Researcher: Which surface does this minibinder cover on its target, a bacterial DUF559 domain-containing protein?

Target: MTLLLLIRAEGLPEPACEVRFHPTRRWRLDLAWPELKLYVEVHGGVFTHGRHTRGKGFTSDRAKFNEAVLLGWRGLEVTSAQVRDGSALEWIRRLLALPREA

Starting binder: QSEAEALEALMMRILRQLSPREQEEIKRRYRANMREMRARDAGLSAEEQYDYARRILIAVVVAVAEREEAEEEEEDEEDEEDDR

Predicted starting complex, target first:
Amino acid sequence: MTLLLLIRAEGLPEPACEVRFHPTRRWRLDLAWPELKLYVEVHGGVFTHGRHTRGKGFTSDRAKFNEAVLLGWRGLEVTSAQVRDGSALEWIRRLLALPREA
Amino acid sequence: QSEAEALEALMMRILRQLSPREQEEIKRRYRANMREMRARDAGLSAEEQYDYARRILIAVVVAVAEREEAEEEEEDEEDEEDDR
């Protein structure tokens, strides 16, 4: 995960990769800090074998992130372009700097 | 100058996470892009040059690293039958 290496290089807290969060669905969050219930998902990554043949991916993504919110997660959804231009890193820094609830 | 040092330190922290082949490709692309920026850069402040250089570095790193990670994304978005 390219974003992971950037997070490490910036000295930010290291996230877990491919994190399961749902009690019955096998969905995974690209990057997450489970103790904080924070996540970052990167959309529009490099196309790999077989993915473009499944029209159902769009609907499943909407359900996935809605369910994450309902389970108490907060997070960001970014594109590969936003990773490349530095916006994703700036947003992650701000996400991690948010006050924790007592 | 402290900004230039920070950029070099960032690059080194990125490169040491990557293979020698990826390091060389990133260095090559970064140098080429920086040369082009300097050729077109009239009137940019030192801060603006740093911001531009940082954006170049990140973009090059993403481009090179994405070739190595292409196969890893299929499970998160395709799984109507669950994430496999």
């Amino acid at each position: 995960m390219t974003l992971l290496l950037l997070i490490r290089a910036e000295g930010l807290p290291e996230p877990a990769c491919e994190v399961r969060f749902h009690p019955t669905r096998r969905w995974r969050l690209d990057l997450a800090w489970p103790e904080l219930k924070l996540y970052v998902e990167v959309h529009g990554g490099v196309f790999t074998h077989g993915r473009h043949t499944r029209g159902k991916g769009f609907t499943s993504d909407r359900a996935k992130f809605n369910e994450a919110v309902l389970l108490g997660w907060r997070g960001l959804e970014v594109t590969s372009a936003q990773v490349r231009d530095g916006s994703a890193l700036e947003w992650i820094r701000r996400l991690l700097a948010l006050p924790r609830e007592a | 100058q402290s900004e230039a040092e920070a950029l070099e330190a960032l690059m080194m922290r990125i490169l040491r996470q990557l293979s020698p082949r990826e390091q060389e490709e990133i260095k090559r692309r970064y140098r080429a892009n920086m040369r082009e920026m300097r050729a077109r850069d009239a009137g940019l402040s030192a801060e603006e040059q740093y911001d531009y250089a940082r954006r170049i570095l990140i973009a090059v790193v993403v481009a090179v690293a994405e070739r190595e990670e292409a196969e890893e994304e299929e499970e998160d978005e395709e799984d109507e039958e669950d994430d496999r």

Modeller: It covers the target's first helix, including Leu5, Ala9 and Glu10, and a neighbouring patch around Val83 and Arg84, mainly using its own helices 1 and 3. All structures and binding effects here are computed, not measured. Each mutant alters the template, the best binder so far.

Researcher: What about I58Y+E81S? Ile58 in helix 3 grazes target Leu6, Val83, Arg84, Gly86 and Leu89; Glu81 in the binder's tail has no stable contact.

Modeller: The mutant scores below the template, with no reliable placement on the target. Tyrosine may be too bulky here, though neither mutation is tested alone.

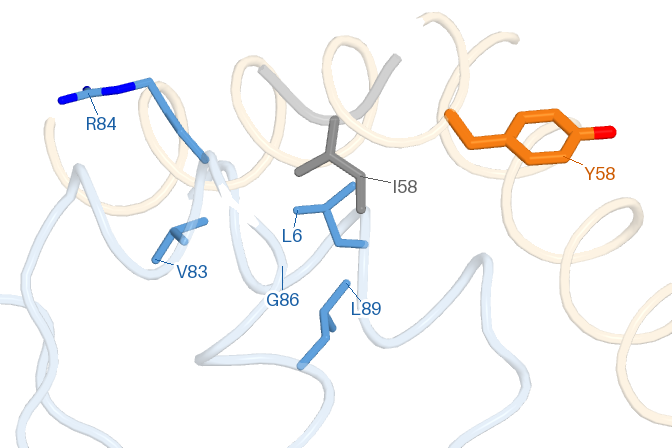
I58Y overlaid on the template pose, with the old side chain gray, the new one orange, and target Leu6, Val83, Arg84, Gly86 and Leu89 blue. Dashes in these pictures mark polar contacts in a single prediction; the text goes by what most predictions agree on, which may be fewer bonds.

Researcher: And L18F+E74D? Loop residue Leu18 rests against target Leu5, while Glu74 in helix 3 has no steady partner.

Modeller: It is less likely to bind, by the model. Its pose is uncertain; perhaps a ring fits poorly beside target Leu5.

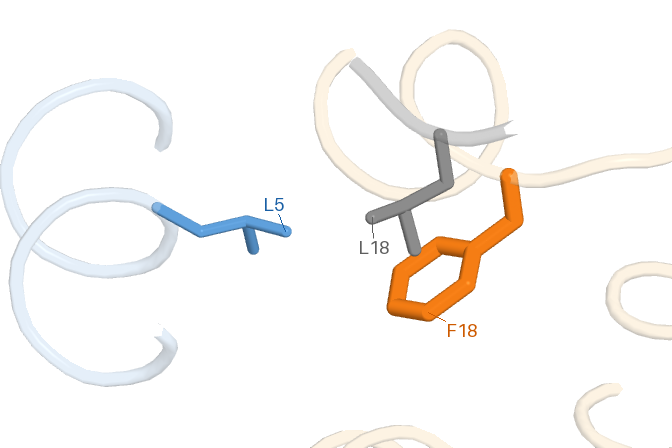
L18F beside target Leu5.

Researcher: What does L10F do? Leu10 in helix 1 lies against target Ala9 and Glu10.

Modeller: It is expected to enhance affinity greatly, and becomes the template. Phe10 keeps both contacts and reaches target Leu89. The binder shifts, settling its Ile58 against target Gly86. The larger hydrophobic ring probably bridges the two parts of the site.

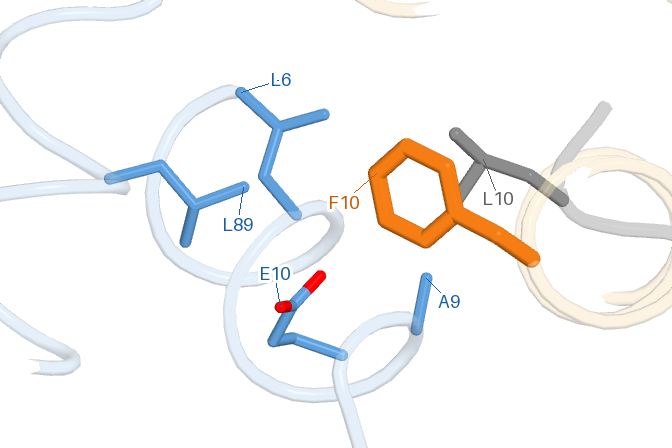
L10F with target Leu6, Ala9, Glu10 and Leu89.

Researcher: And I14F, one turn along? Ile14 contacts target Leu5 and Ala9.

Modeller: That scores far below the template. No dependable pose emerges, suggesting too little room for a ring where these helices meet.

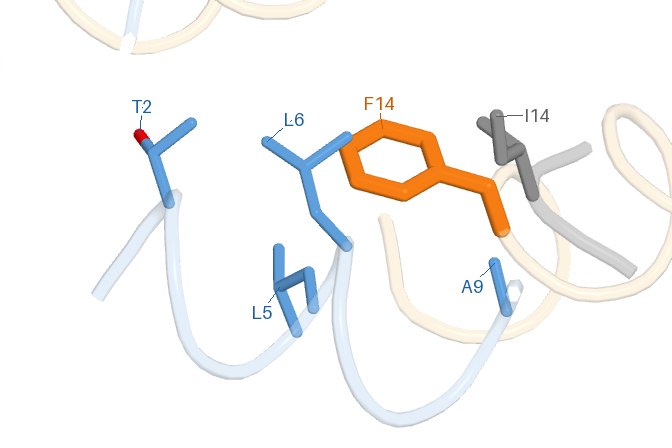
I14F with target Thr2, Leu5, Leu6 and Ala9.

Researcher: How about R55Q+A59L in helix 3? Arg55 brushes target Asp85, and Ala59 brushes target Arg84.

Modeller: By the model, binding is much less likely, and the placement is unclear. Lost charge attraction or crowding by leucine could be responsible.

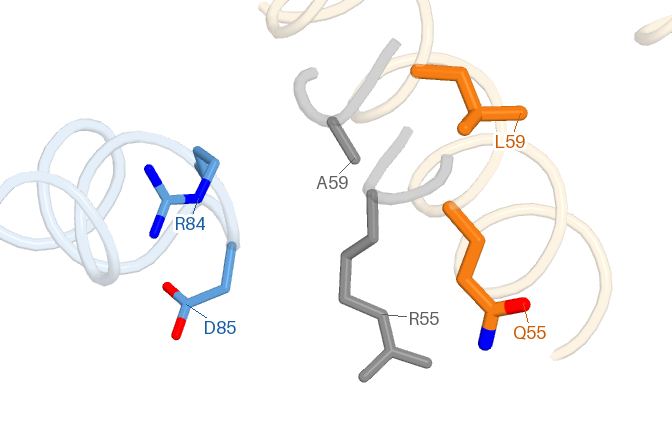
R55Q+A59L overlaid on the template pose near target Arg84 and Asp85.

Researcher: What of R13S+E81R? Arg13 in helix 1 leans on target Ala9 and hydrogen-bonds to its backbone; binder Glu81 has no lasting contact.

Modeller: The pair is expected to reduce affinity sharply, leaving no trustworthy pose. Serine is probably too short to preserve that bond, although the tail's charge reversal may contribute.

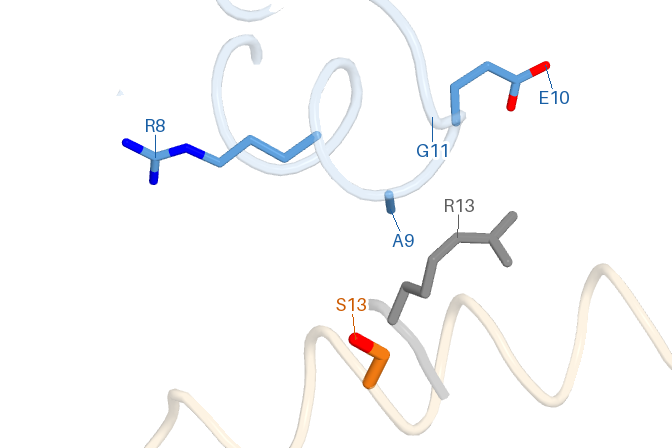
R13S overlaid on the template pose near target Arg8, Ala9, Glu10 and Gly11.

Researcher: And L18I+I58L? Binder Leu18 touches target Leu5, and binder Ile58 now sits against target Leu6 and Gly86.

Modeller: This mutant scores far below the template and cannot be placed confidently. Both mutations preserve size and hydrophobicity, so branching likely matters at one or both positions.

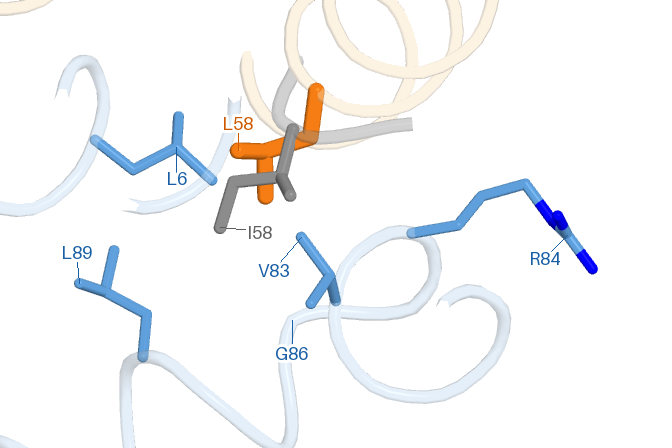
I58L with target Leu6, Val83, Arg84, Gly86 and Leu89.

Researcher: What about A63D+E73Q? Neither original residue, both in helix 3, steadily touches the target.

Modeller: It is more likely to bind, by the model, and both mutations enter the template. Asp63 forms a salt bridge with target Arg84, replacing the one from binder Glu66, and binder Ala59 settles against that arginine. Gln73 gains no contact, so the relocated bridge is the likelier explanation, though it is not isolated.

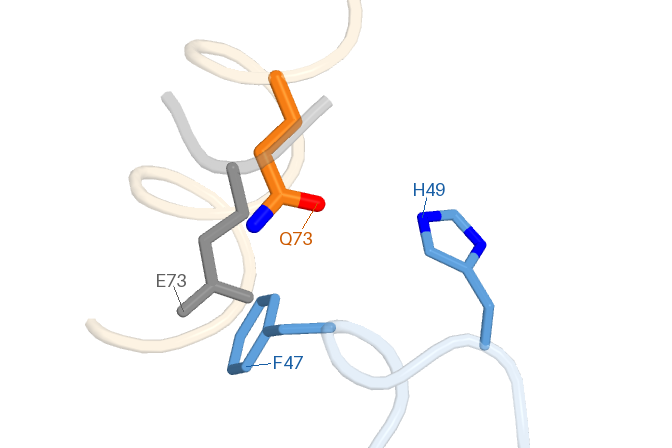
E73Q near target Phe47 and His49, with the old binder overlaid on the new pose.

Researcher: And F10I+E66D? Phe10 contacts target Ala9, Glu10 and Leu89; Glu66 in helix 3 now just skims target Thr2.

Modeller: Together they are expected to reduce affinity greatly. Ile10 loses target Leu89 and only grazes the other two, while Asp66 still skims Thr2. Binder Ile14 loses its packing with target Leu5, although binder Asp63 gains some with target Arg84. Removing the ring plausibly loosens helix 1.

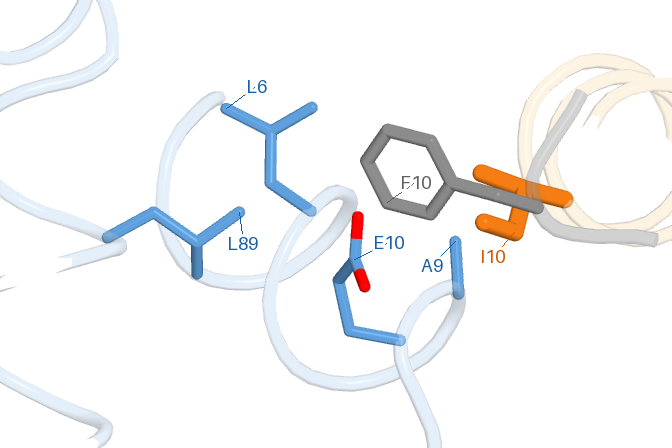
F10I with target Leu6, Ala9, Glu10 and Leu89.

Researcher: How does S19A+E68T fare? Ser19 in a binder loop and Glu68 in helix 3 lack stable target contacts.

Modeller: It scores about level with the template, which stays. Neither replacement engages the target, which probably explains why.

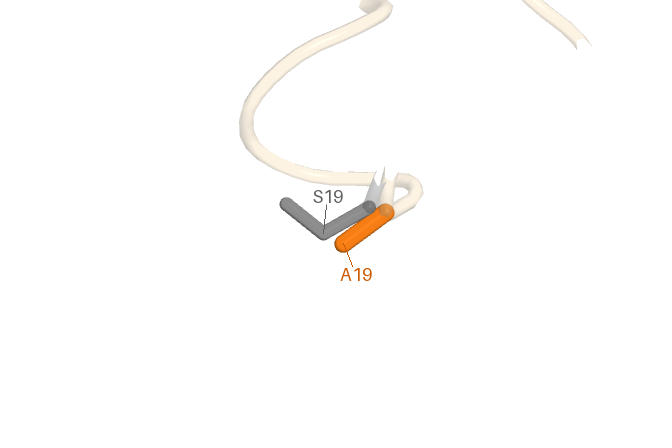
S19A, with no target residue close enough to draw.

Researcher: And A42P+R54K? Loop residue Ala42 has no steady partner; Arg54 in helix 3 forms a salt bridge with target Glu10.

Modeller: Predicted affinity is essentially unchanged, so neither is kept. Pro42 makes no contact and Lys54 retains the bridge, suggesting either positive side chain serves.

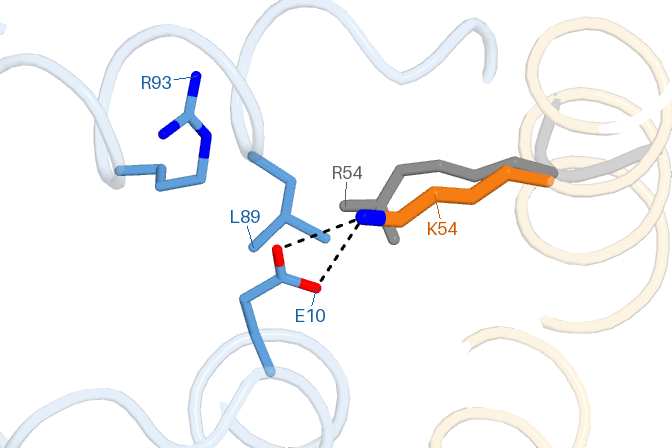
R54K with target Glu10, Leu89 and Arg93.

Researcher: What about R84Q? This is the binder's own Arg84, ending its tail without any lasting target contact.

Modeller: By the model, it is about equally likely to bind, and the template stands. Gln84 likewise seems to lie outside the interface.

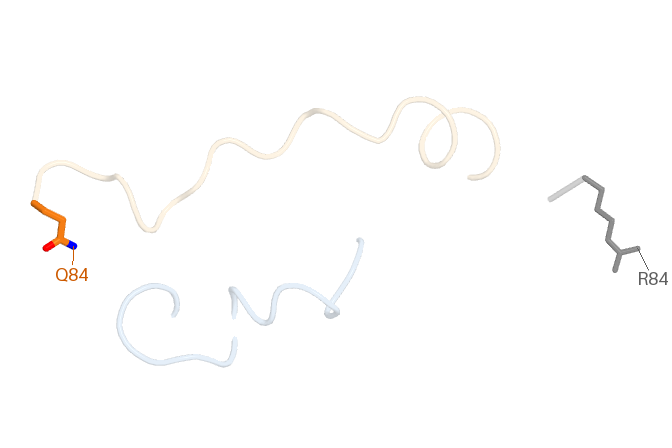
R84Q, with the old binder overlaid on the new pose and no target residue nearby.

Researcher: And R55M+V62M? Binder Arg55 grazes target Asp85; Val62 in helix 3 nestles against target Thr2, Val83 and Arg84.

Modeller: It scores below the template. Met55 brushes target Arg84 and Asp85, and Met62 adds target Ser80 to valine's partners, but binder Ile14 loses its packing with target Leu5. Extra bulk on helix 3 may unsettle helix 1, or the lost charge may matter.

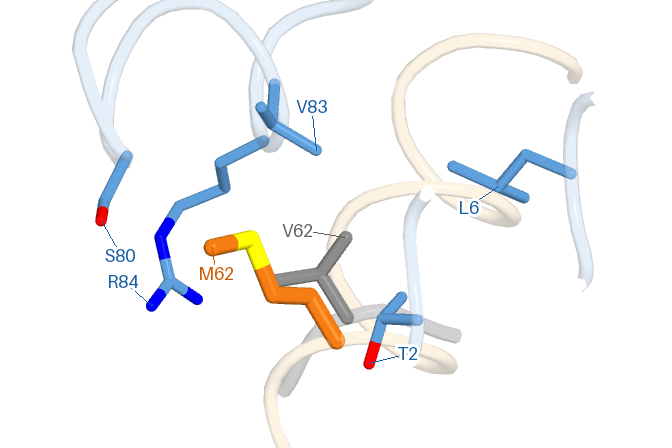
V62M with target Thr2, Leu6, Ser80, Val83 and Arg84.

Researcher: What of Q17K+D63E? Gln17 in helix 1 contacts target Leu5 and Arg8, hydrogen-bonding to the Leu5 backbone; binder Asp63 pairs with target Arg84.

Modeller: This is expected to reduce affinity. Lys17 keeps only the Leu5 packing, and Glu63 has no stable contact. Lysine may be repelled by target Arg8, and the longer glutamate may misplace its charge.

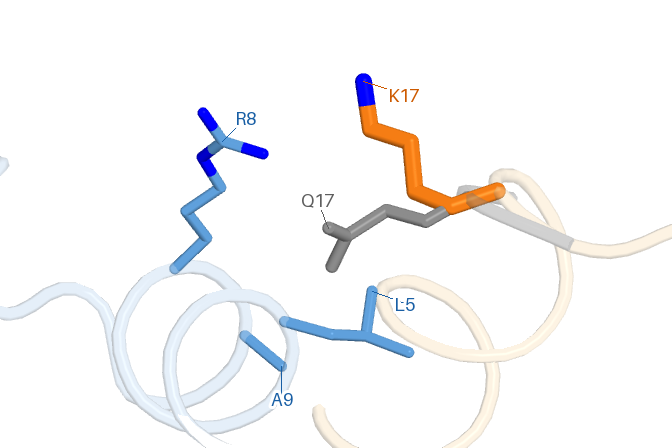
Q17K with target Leu5, Arg8 and Ala9.

Researcher: And F10V+E66F? Binder Phe10 spans target Ala9, Glu10 and Leu89, while binder Glu66 skims target Thr2.

Modeller: The mutant is far less likely to bind, by the model, and has no settled pose. Valine presumably lacks the ring's reach, though Phe66 may also interfere.

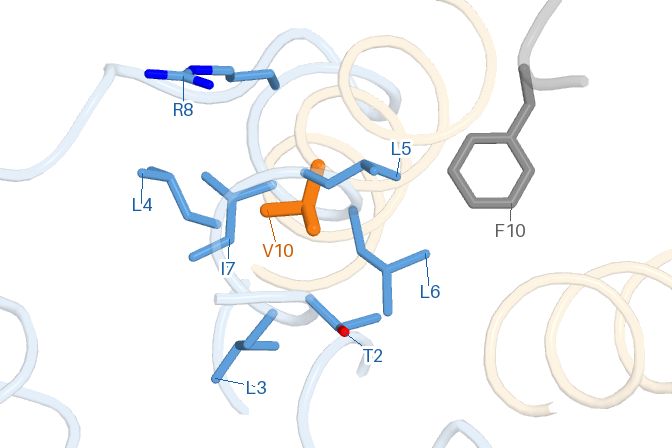
F10V overlaid on the template pose, with target residues Thr2 through Arg8.

Researcher: How about F10H+R55W, replacing that same phenylalanine and the arginine brushing target Asp85?

Modeller: It scores far below the template, without a reliable placement. Histidine's smaller, more polar ring may suit target Leu89 poorly, or tryptophan may crowd the site's edge.

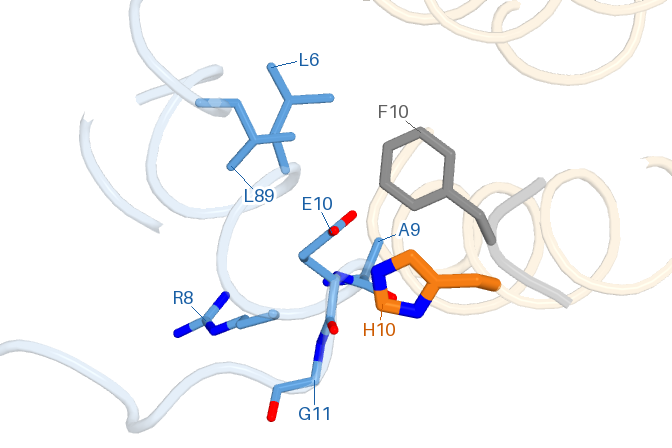
F10H overlaid on the template pose near target Leu6, Ala9, Glu10 and Leu89.

Researcher: And D63M+Q73R? Binder Asp63 bridges to target Arg84; binder Gln73 has no steady partner.

Modeller: These are expected to reduce affinity severely, and the pose is unresolved. Methionine cannot form the bridge, but neither could the original alanine, so contacts do not fully explain a drop this large.

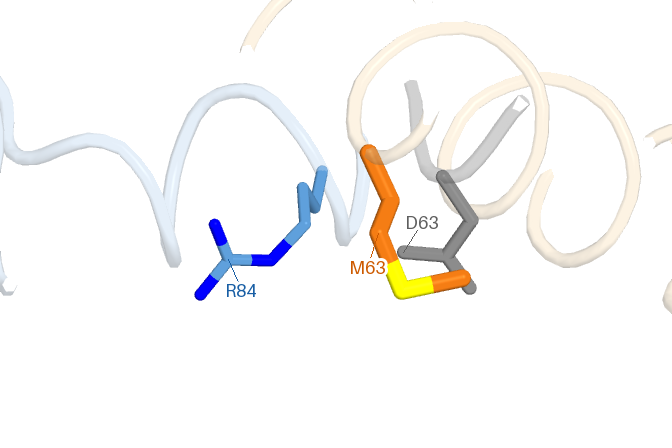
D63M beside target Arg84.

Researcher: Which design comes out best?

Modeller: The one carrying L10F+A63D+E73Q, which scores far above the start and has a confidently predicted interface.

Its sequence: QSEAEALEAFMMRILRQLSPREQEEIKRRYRANMREMRARDAGLSAEEQYDYARRILIAVVVDVAEREEAEEQEEDEEDEEDDR

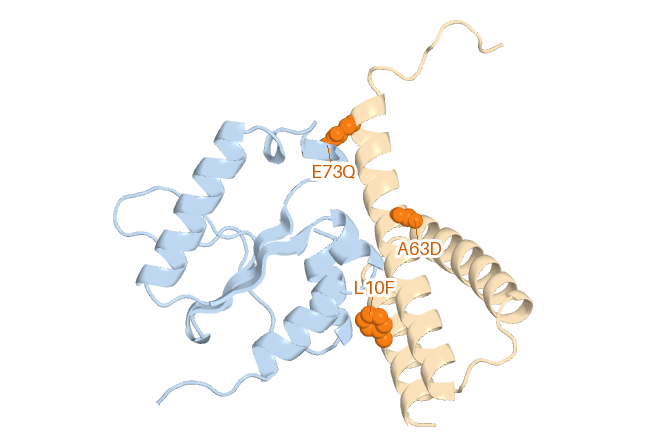
The final complex, with the target pale blue, the binder pale orange and side chains that differ from the start as orange spheres.

Researcher: So what does this target want from a binder?

Modeller: Most clearly, the predictions favor a large hydrophobic ring at binder position 10, where phenylalanine spans target Ala9, Glu10 and Leu89. Around it they favor closely fitting aliphatic side chains: Ile14 and Leu18 on target Leu5, Ile58 on target Leu6 and Gly86, and Val62 on target Thr2, Val83 and Arg84. The binder's small Ala59 also lies against target Arg84, their backbones hydrogen-bonded.

For polar contacts, they favor binder Arg13 and Gln17 bonding to the backbone of the target's first helix, a positive residue at 54 facing target Glu10, and aspartate at 63 facing target Arg84.

They argue against a ring at binder position 14. Less certainly, because those mutations come in pairs, they disfavor smaller residues at 10, added bulk or altered branching in the aliphatic patch, and replacing Arg13, Gln17, Arg55 or Asp63.